# Sequence changes in a minibinder against a Bacteroidota ferredoxin domain

The target is a (2Fe-2S) ferredoxin domain-containing protein from Bacteroidota.

Target sequence: MNIKVCVGSSCHLKGSYDVIEVFKEILKKYDVEDLVDLQASFCLGFCSQGVTVKADDLDEPTVKQIGKDELFIHNVNKDNAEELFAKEIYPLLNLK

Starting binder sequence: SPPVTVDEESVDLMIDALRKSKSPKAKALAARIEAKKGNITLEEFIDYVEDFEAIIAADEAQG

In silico complex, binder last:
């Protein structure tokens, strides 16, 4: 799975750095560093209300279950990143 | 090991957008980014994004 943090023009660059750093700690805390490639990405026009995070390279059962091959999470910041990860991303890594 | 990589797919998108501009600055930036593909640090990537934004803002002001 890839987790891509948007650093594009509509994203607040300081906020994007904070989200990247928090995700490093989250991946370590949940013991999933070896399952996730954390990346900085260029995104056009999605960060109007906070940092956009994209998950892709999802497994086939997950794609069938959610009906899409990628997941966007908007309005991410250092304070809500773990909650959003635990709710939206972690179940996709730990379905069984 | 380095914990964060640059999304090279998004680098390709940025290069393609710059190549569509008639601006000499956009073409020069596209060439500079392409020369660094596969070897772009996070700090360099953010600098490229800032340069991209400055070029697009100038293009929009000119129409």
């Amino acid at each position: 799975m890839n987790i891509k943090v948007c650093v594009g023009s509509s994203c607040h660059l300081k906020g994007s750095y904070d989200v990247i750093e928090v995700f490093k700690e989250i991946l370590k805390k949940y013991d999933v560093e070896d399952l996730v490639d954390l990346q900085a990405s260029f995104c056009l026009g999605f960060c109007s209300q906070g940092v956009t995070v994209k998950a892709d390279d999802l497994d086939e059962p997950t794609v069938k279950q959610i009906g899409k091959d990628e997941l966007f999470i908007h309005n991410v910041n250092k304070d809500n990143a773990e909650e959003l990860f635990a709710k939206e991303i972690y179940p996709l890594l730990n379905l069984k | 090991s380095p914990p964060v990589t640059v999304d090279e797919e998004s680098v390709d998108l940025m290069i393609d957008a710059l190549r569509k501009s008639k601006s000499p600055k956009a073409k020069a930036l596209a060439a500079r980014i392409e020369a660094k593909k596969g070897n772009i640090t996070l700090e360099e990537f953010i600098d490229y994004v800032e340069d991209f934004e400055a070029i697009i803002a100038a293009d929009e002001a000119q129409g």

All structures and binding outcomes below are computed predictions, and none has been measured experimentally.

## Trial 1. V6E and E53K

V6E replaces a binder loop residue that grazes target A40. E53K reverses the charge of a helix 3 residue that hydrogen-bonds to the backbone of target S9. Predicted affinity is much lower than for the starting design, which remains the running best.

K53 only brushes target G8 and S9, E6 makes little contact, and binder T5 loses its hydrogen bond to target D37. Lysine probably cannot replace glutamate as a hydrogen-bond acceptor, although the new charge at position 6 may also contribute.

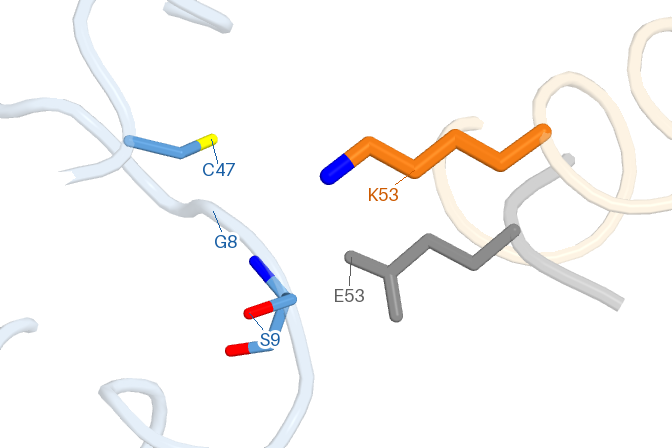
E53K beside target G8, S9 and C47, with the old side chain in gray, the new one in orange and target residues in blue. Dashes in these pictures mark polar contacts in a single prediction; only those that persist from model to model count as bonds in the text.

## Trial 2. L13F, S21A and E50H

L13F in helix 1 and S21A in a loop alter binder residues without stable target contacts, while E50H replaces a helix 3 residue resting against target L13. Predicted affinity is about the same, and the changes are not kept.

F13 reaches target F42 and C43, and H50 hydrogen-bonds to the backbone of target V7. Binder F45, however, loses its packing against target F42, so gains and losses may cancel.

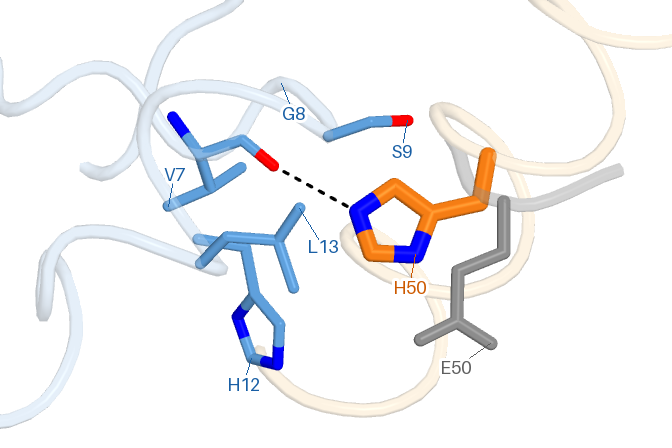
E50H with target V7, G8, S9, H12 and L13.

## Trial 3. V6N, F45Y and E53N

V6N alters the loop residue near target A40, and E53N shortens the side chain bonded to target S9. F45Y adds a hydroxyl to a helix 3 ring lying against target V7, A40, S41 and F42. This variant is predicted to bind much more weakly than the running best.

Y45 keeps those partners and adds a hydrogen bond to the backbone of target F42, while N6 stays peripheral. N53 touches target S9 without bonding to it, suggesting that the shorter, neutral amide substitutes poorly for glutamate.

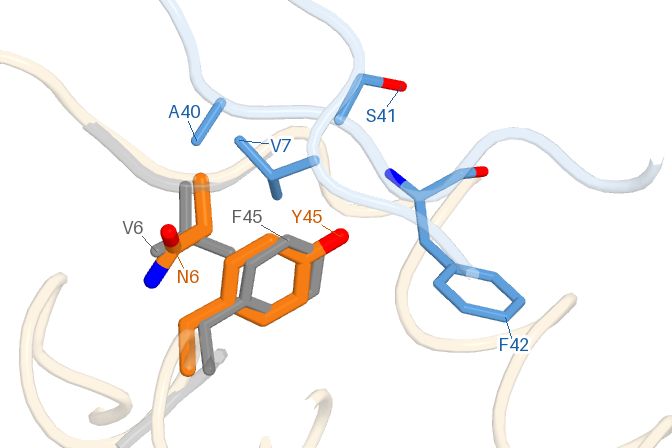
F45Y and V6N with target V7, A40, S41 and F42.

## Trial 4. S21R and V49T

S21R changes a loop residue outside the interface. V49T puts a hydroxyl where helix 3 meets target V7, G8 and F42. There is little difference in predicted affinity, and the running best stands.

T49 keeps target G8 and F42 but loses V7, and R21 finds no lasting partner. Threonine's valine-like shape probably preserves enough of the fit.

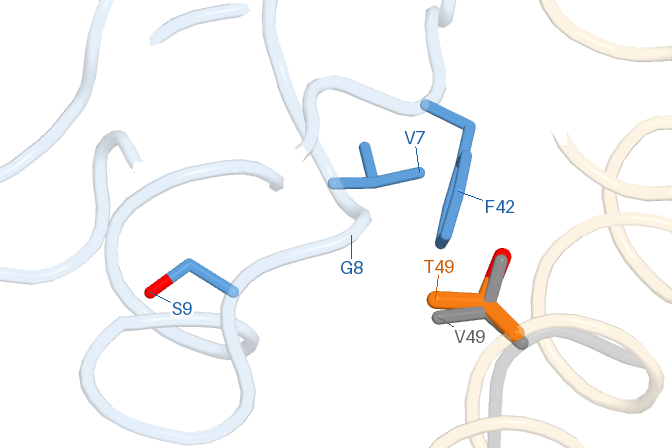
V49T with target V7, G8, S9 and F42.

## Trial 5. V6D and S10G

V6D places an acid near target A40. S10G removes a helix 1 side chain that sits against target S41 and F42 and hydrogen-bonds to the latter's backbone. Predicted affinity is far lower.

The binder cannot be placed reliably, so its new contacts are unknown. Glycine lacks the hydroxyl and tends to destabilize helices, either of which could matter, but its effect cannot be separated from that of V6D.

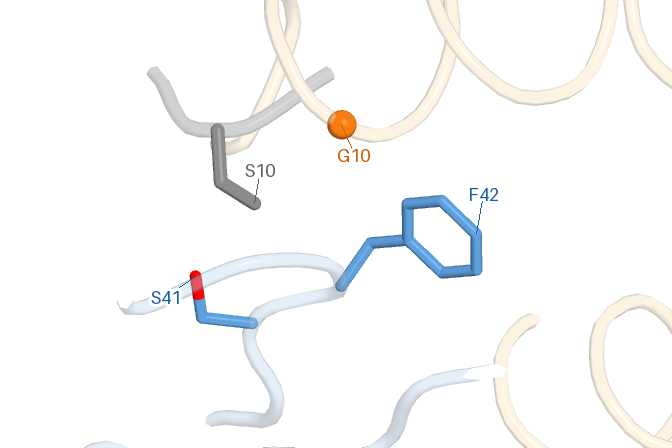
S10G with target S41 and F42.

## Trial 6. D7T and E9S

D7T replaces a loop residue that forms a salt bridge with target K4, touches Q39, hydrogen-bonds to S41 and pairs with the A40 backbone. E9S removes a helix 1 acid that grazes target K4. The design is predicted to bind more weakly.

T7 keeps the backbone pairing but loses the salt bridge and the bond to target S41. Binder S9 has no stable contact, and binder T5 releases target D37. Removing both acids near the target's lysine likely weakens electrostatic attraction.

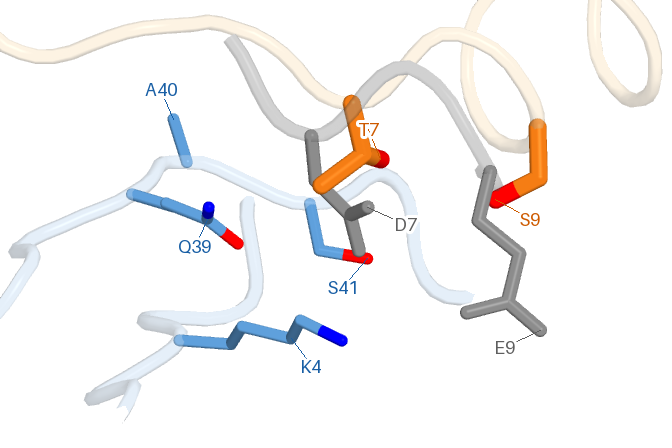
D7T and E9S with target K4, Q39, A40 and S41.

## Trial 7. L13M and S21G

L13M in helix 1 and S21G in a loop replace binder residues that do not consistently reach the target. Predicted affinity is essentially unchanged, and neither change is carried forward.

M13 and G21 also stay clear of the target, which probably explains the tolerance.

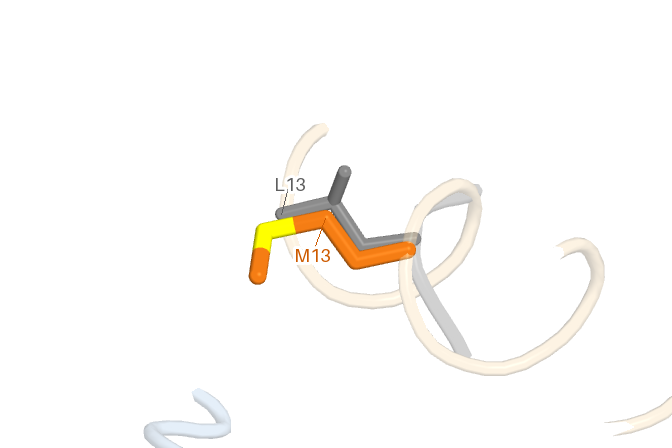
L13M, with no target residue near enough to be drawn.

## Trial 8. S10E, I40L and E53Y

S10E and E53Y replace the binder residues that hydrogen-bond to the backbones of target F42 and S9, respectively. I40L alters a loop residue with no regular partner. The combination is predicted to bind far more weakly.

E10 still lies against target S41 and F42, Y53 covers target G8, S9 and F42, and L40 remains uninvolved. Both hydrogen bonds are gone, suggesting that bulk does not compensate for well-placed polar groups here.

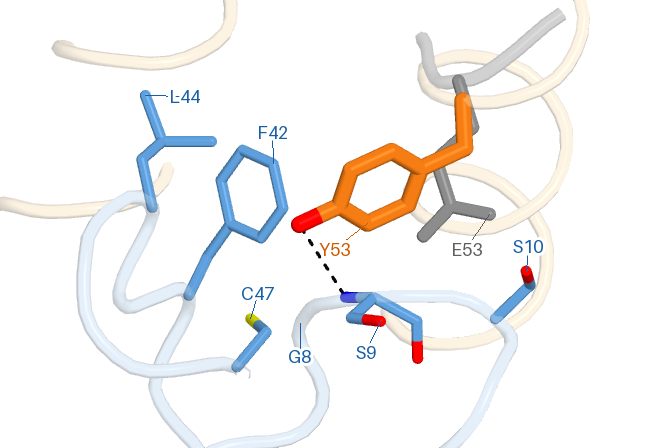
E53Y with target G8, S9, S10, F42, L44 and C47.

## Trial 9. F45Y, V49A and E53L

All three changes lie in helix 3. F45Y modifies the ring against target V7 and A40 to F42, V49A trims a contact with target V7, G8 and F42, and E53L removes the acid bonded to target S9. Predicted affinity is lower.

Y45 again bonds to the backbone of target F42, but A49 loses contact and L53 can only rest against target S9. The added bond apparently does not offset these losses.

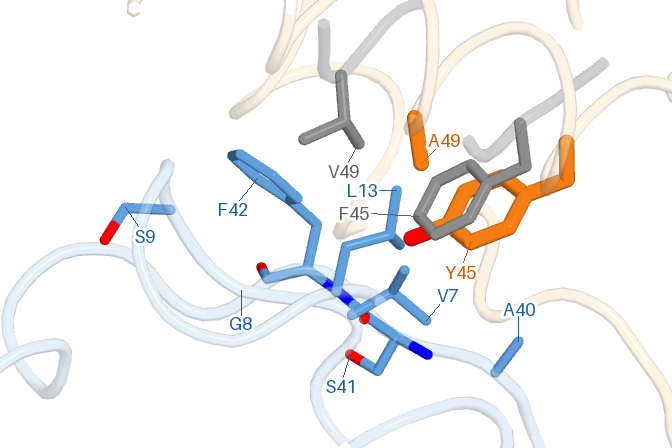
F45Y and V49A with target V7, G8, S9, L13, A40, S41 and F42.

## Trial 10. E9Q and F45D

E9Q neutralizes the acid near target K4, and F45D puts an acid in place of the ring covering target V7, A40, S41 and F42. The result is a lower predicted affinity.

Q9 still grazes target K4, whereas D45 has no stable contact. Binder V4 shifts from target I20, K24 and L38 toward A40, and binder V6 and I40 now meet target F42. The interface seems to rearrange once the hydrophobic ring is gone.

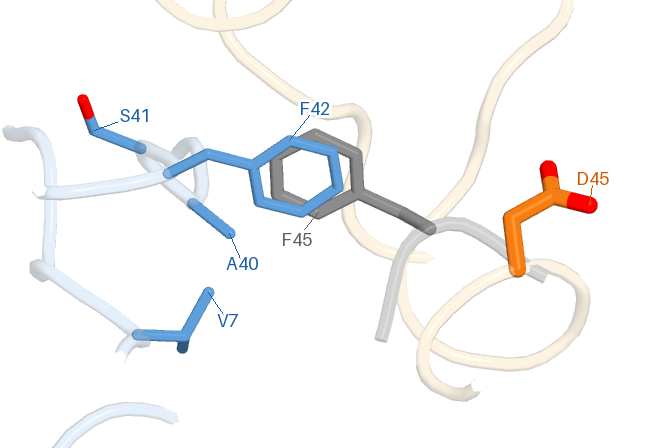
F45D with target V7, A40, S41 and F42.

## Trial 11. S10D, L42I and F52R

S10D replaces the serine bonded to the backbone of target F42. In helix 3, L42I alters a light contact with target Y17 and A40, and F52R replaces a ring against target F42 and L44. The variant is predicted to bind much more weakly.

No dependable binding arrangement emerges. Charges on both sides of target F42 plausibly suit that hydrophobic ring poorly, and aspartate cannot donate serine's hydrogen bond, but no single cause is isolated.

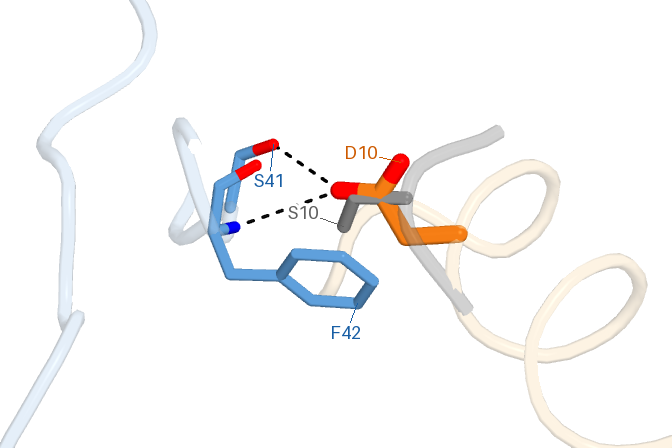
S10D with target S41 and F42.

## Trial 12. V4A, D7N and F45M

V4A shrinks a loop residue nestled among target I20, K24, L38 and Q39. D7N neutralizes the partner of target K4, and F45M replaces the ring over target V7 and A40 to F42. Predicted affinity is lower than for the running best.

A4 retains only target L38, and M45 only target V7 and F42. N7 keeps the backbone pairing and bonds to target Q39, but the salt bridge disappears, as does the bond from binder T5 to target D37. Reduced packing and lost charge pairing may both contribute.

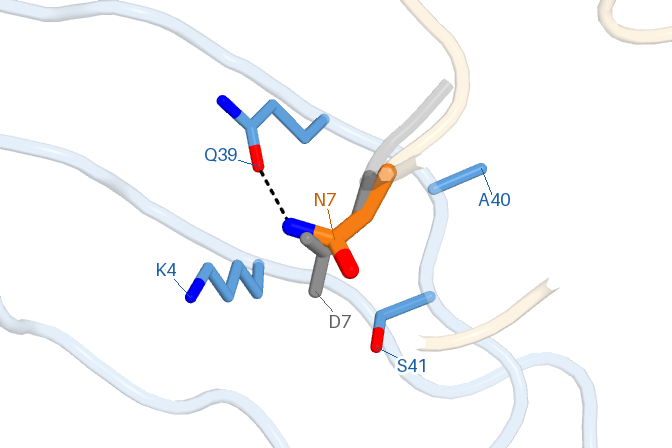
D7N with target K4, Q39, A40 and S41.

## Trial 13. P3G, I46V and E50H

P3G changes a loop residue that brushes target L38. In helix 3, I46V shortens a residue in light contact with target V7 and Y17, and E50H replaces the acid against target L13. This design is predicted to bind more tightly and becomes the running best, carrying all three changes forward.

V46 settles against target V7 and L13, G3 grazes target K24 and L38, and H50 has no stable contact. Valine may fit this hydrophobic patch better, although greater loop flexibility or removal of the acid could also help. The gain comes despite binder E9 approaching the like-charged target D56.

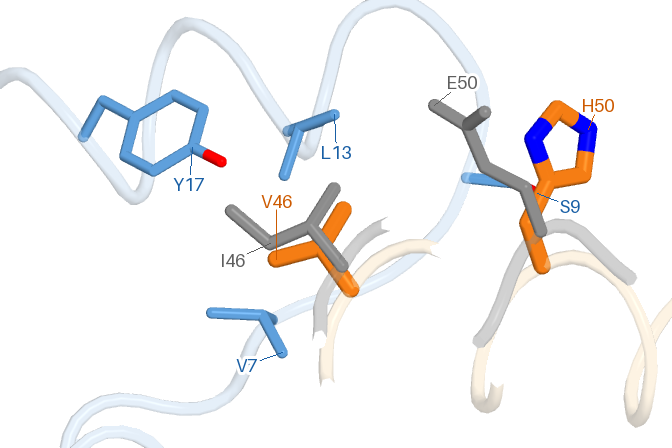
I46V and E50H with target V7, S9, L13 and Y17.

## Trial 14. P2K and F52N

P2K replaces a loop proline that touches target E33 in the running best, and F52N makes a helix 3 contact with target F42 polar. Predicted affinity is lower, so both changes are dropped.

K2 makes a backbone hydrogen bond to target K24, and binder E53 gains a bond to the backbone of target S10, but N52 scarcely reaches target F42. Lost hydrophobic cover may outweigh the new bonds.

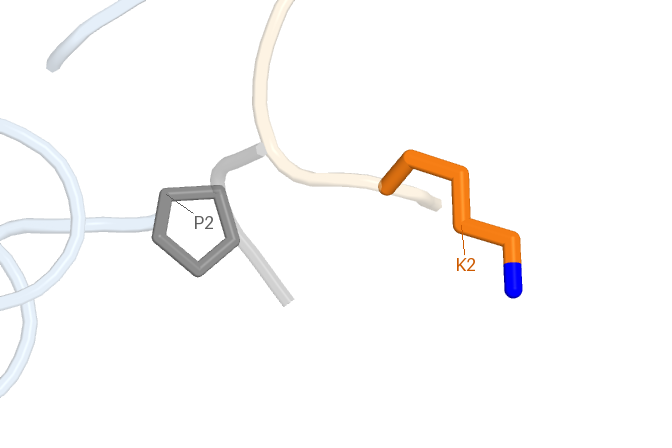
P2K, with the old binder overlaid on the new pose and no target residue near enough to be drawn.

## Trial 15. P2Q and L42N

P2Q replaces the same proline beside target E33, while L42N replaces a helix 3 leucine lying against target Y17. The pair yields a design predicted to bind more weakly.

Q2 only skims target K24, and N42 makes slight contact with target Y17 and A40. An amide probably packs less well than leucine against the tyrosine, though losing the proline could matter both here and in trial 14.

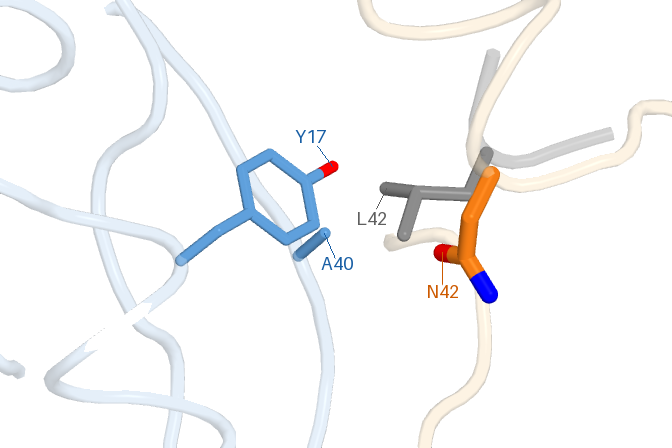
L42N with target Y17 and A40.

## Trial 16. L13F and F52L

L13F enlarges a helix 1 residue with no stable target contact, and F52L reduces a helix 3 side chain resting on target F42. Predicted affinity is higher, and both changes enter the running best.

F13 and L52 both contact target F42, so that ring may be better enclosed between the two helices. L13F was also part of trial 2, which brought no gain, suggesting that any benefit depends on the accompanying residues.

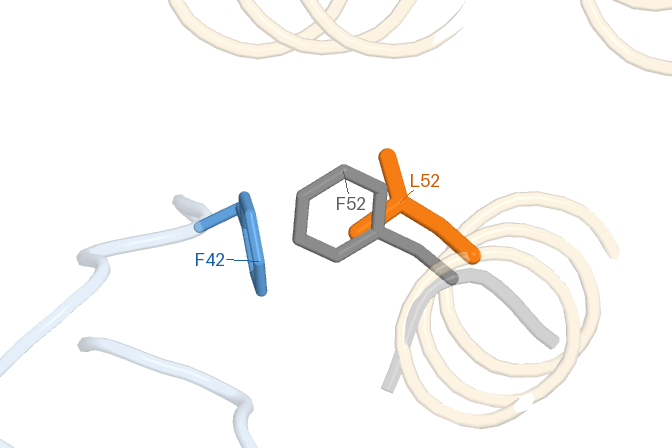
F52L with target F42.

## Trial 17. E8Q, A17T and Y48F

E8Q and A17T in helix 1 and Y48F in helix 3 alter binder residues without persistent target contacts. Predicted affinity stays about level, and the running best is retained.

None of the new side chains engages the target, which likely explains the result. Binder V46 loses its contact with target V7 at no evident cost.

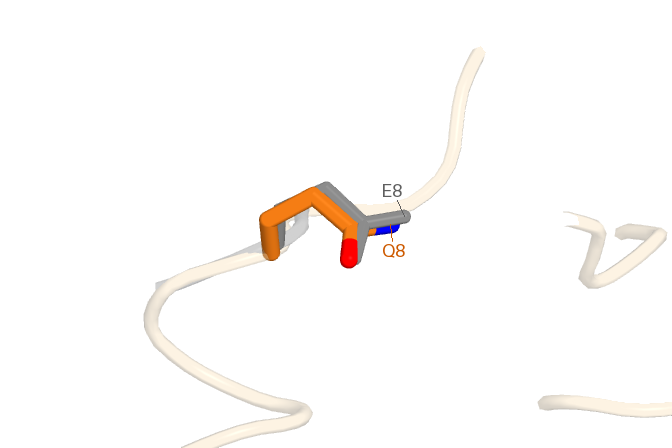
E8Q, with no target residue near enough to be drawn.

## Final design and target preferences

The best design overall comes from trial 16 and carries P3G, L13F, I46V, E50H and F52L. It is predicted to bind much more tightly than the starting design, with a confidently modelled interface.

Final binder sequence: SPGVTVDEESVDFMIDALRKSKSPKAKALAARIEAKKGNITLEEFVDYVHDLEAIIAADEAQG

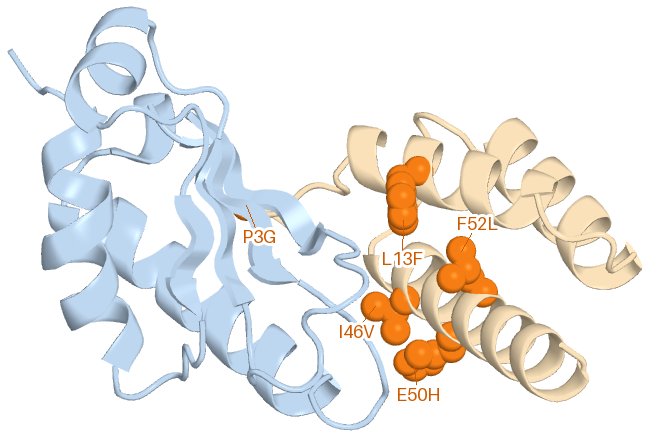
The final complex, with the target in pale blue, the binder in pale orange and side chains that differ from the start as orange spheres.

The predictions favor an N-terminal binder segment running along the target's strand, with binder T5 and D7 pairing with the backbone of target L38 and A40. They favor valine at position 4 against target I20, K24, L38 and Q39, and aspartate at 7 to engage target K4 and S41. Serine at 10 and glutamate at 53 supply hydrogen bonds to the backbones of target F42 and S9. Every trial replacing either has lower predicted affinity, although always with other changes present.

The favored hydrophobic surface surrounds target F42 with binder F13, M14, F45, V49 and L52. Beside it, binder L42 meets target Y17, and binder V46 meets target V7, L13 and Y17. Threonine appears tolerated at 49, as do the substitutions tried at 8, 17, 21 and 48.

The predictions argue against charged or small polar residues at binder positions 45 and 52, an amide at 42, alanine at 4 or 49, and loss of the acid at 7. Replacing binder P2 or making V6 polar also accompanies weaker predicted binding, though the sparse contacts of V6 do not explain why. Because every trial combines changes, these preferences for individual positions remain inferences.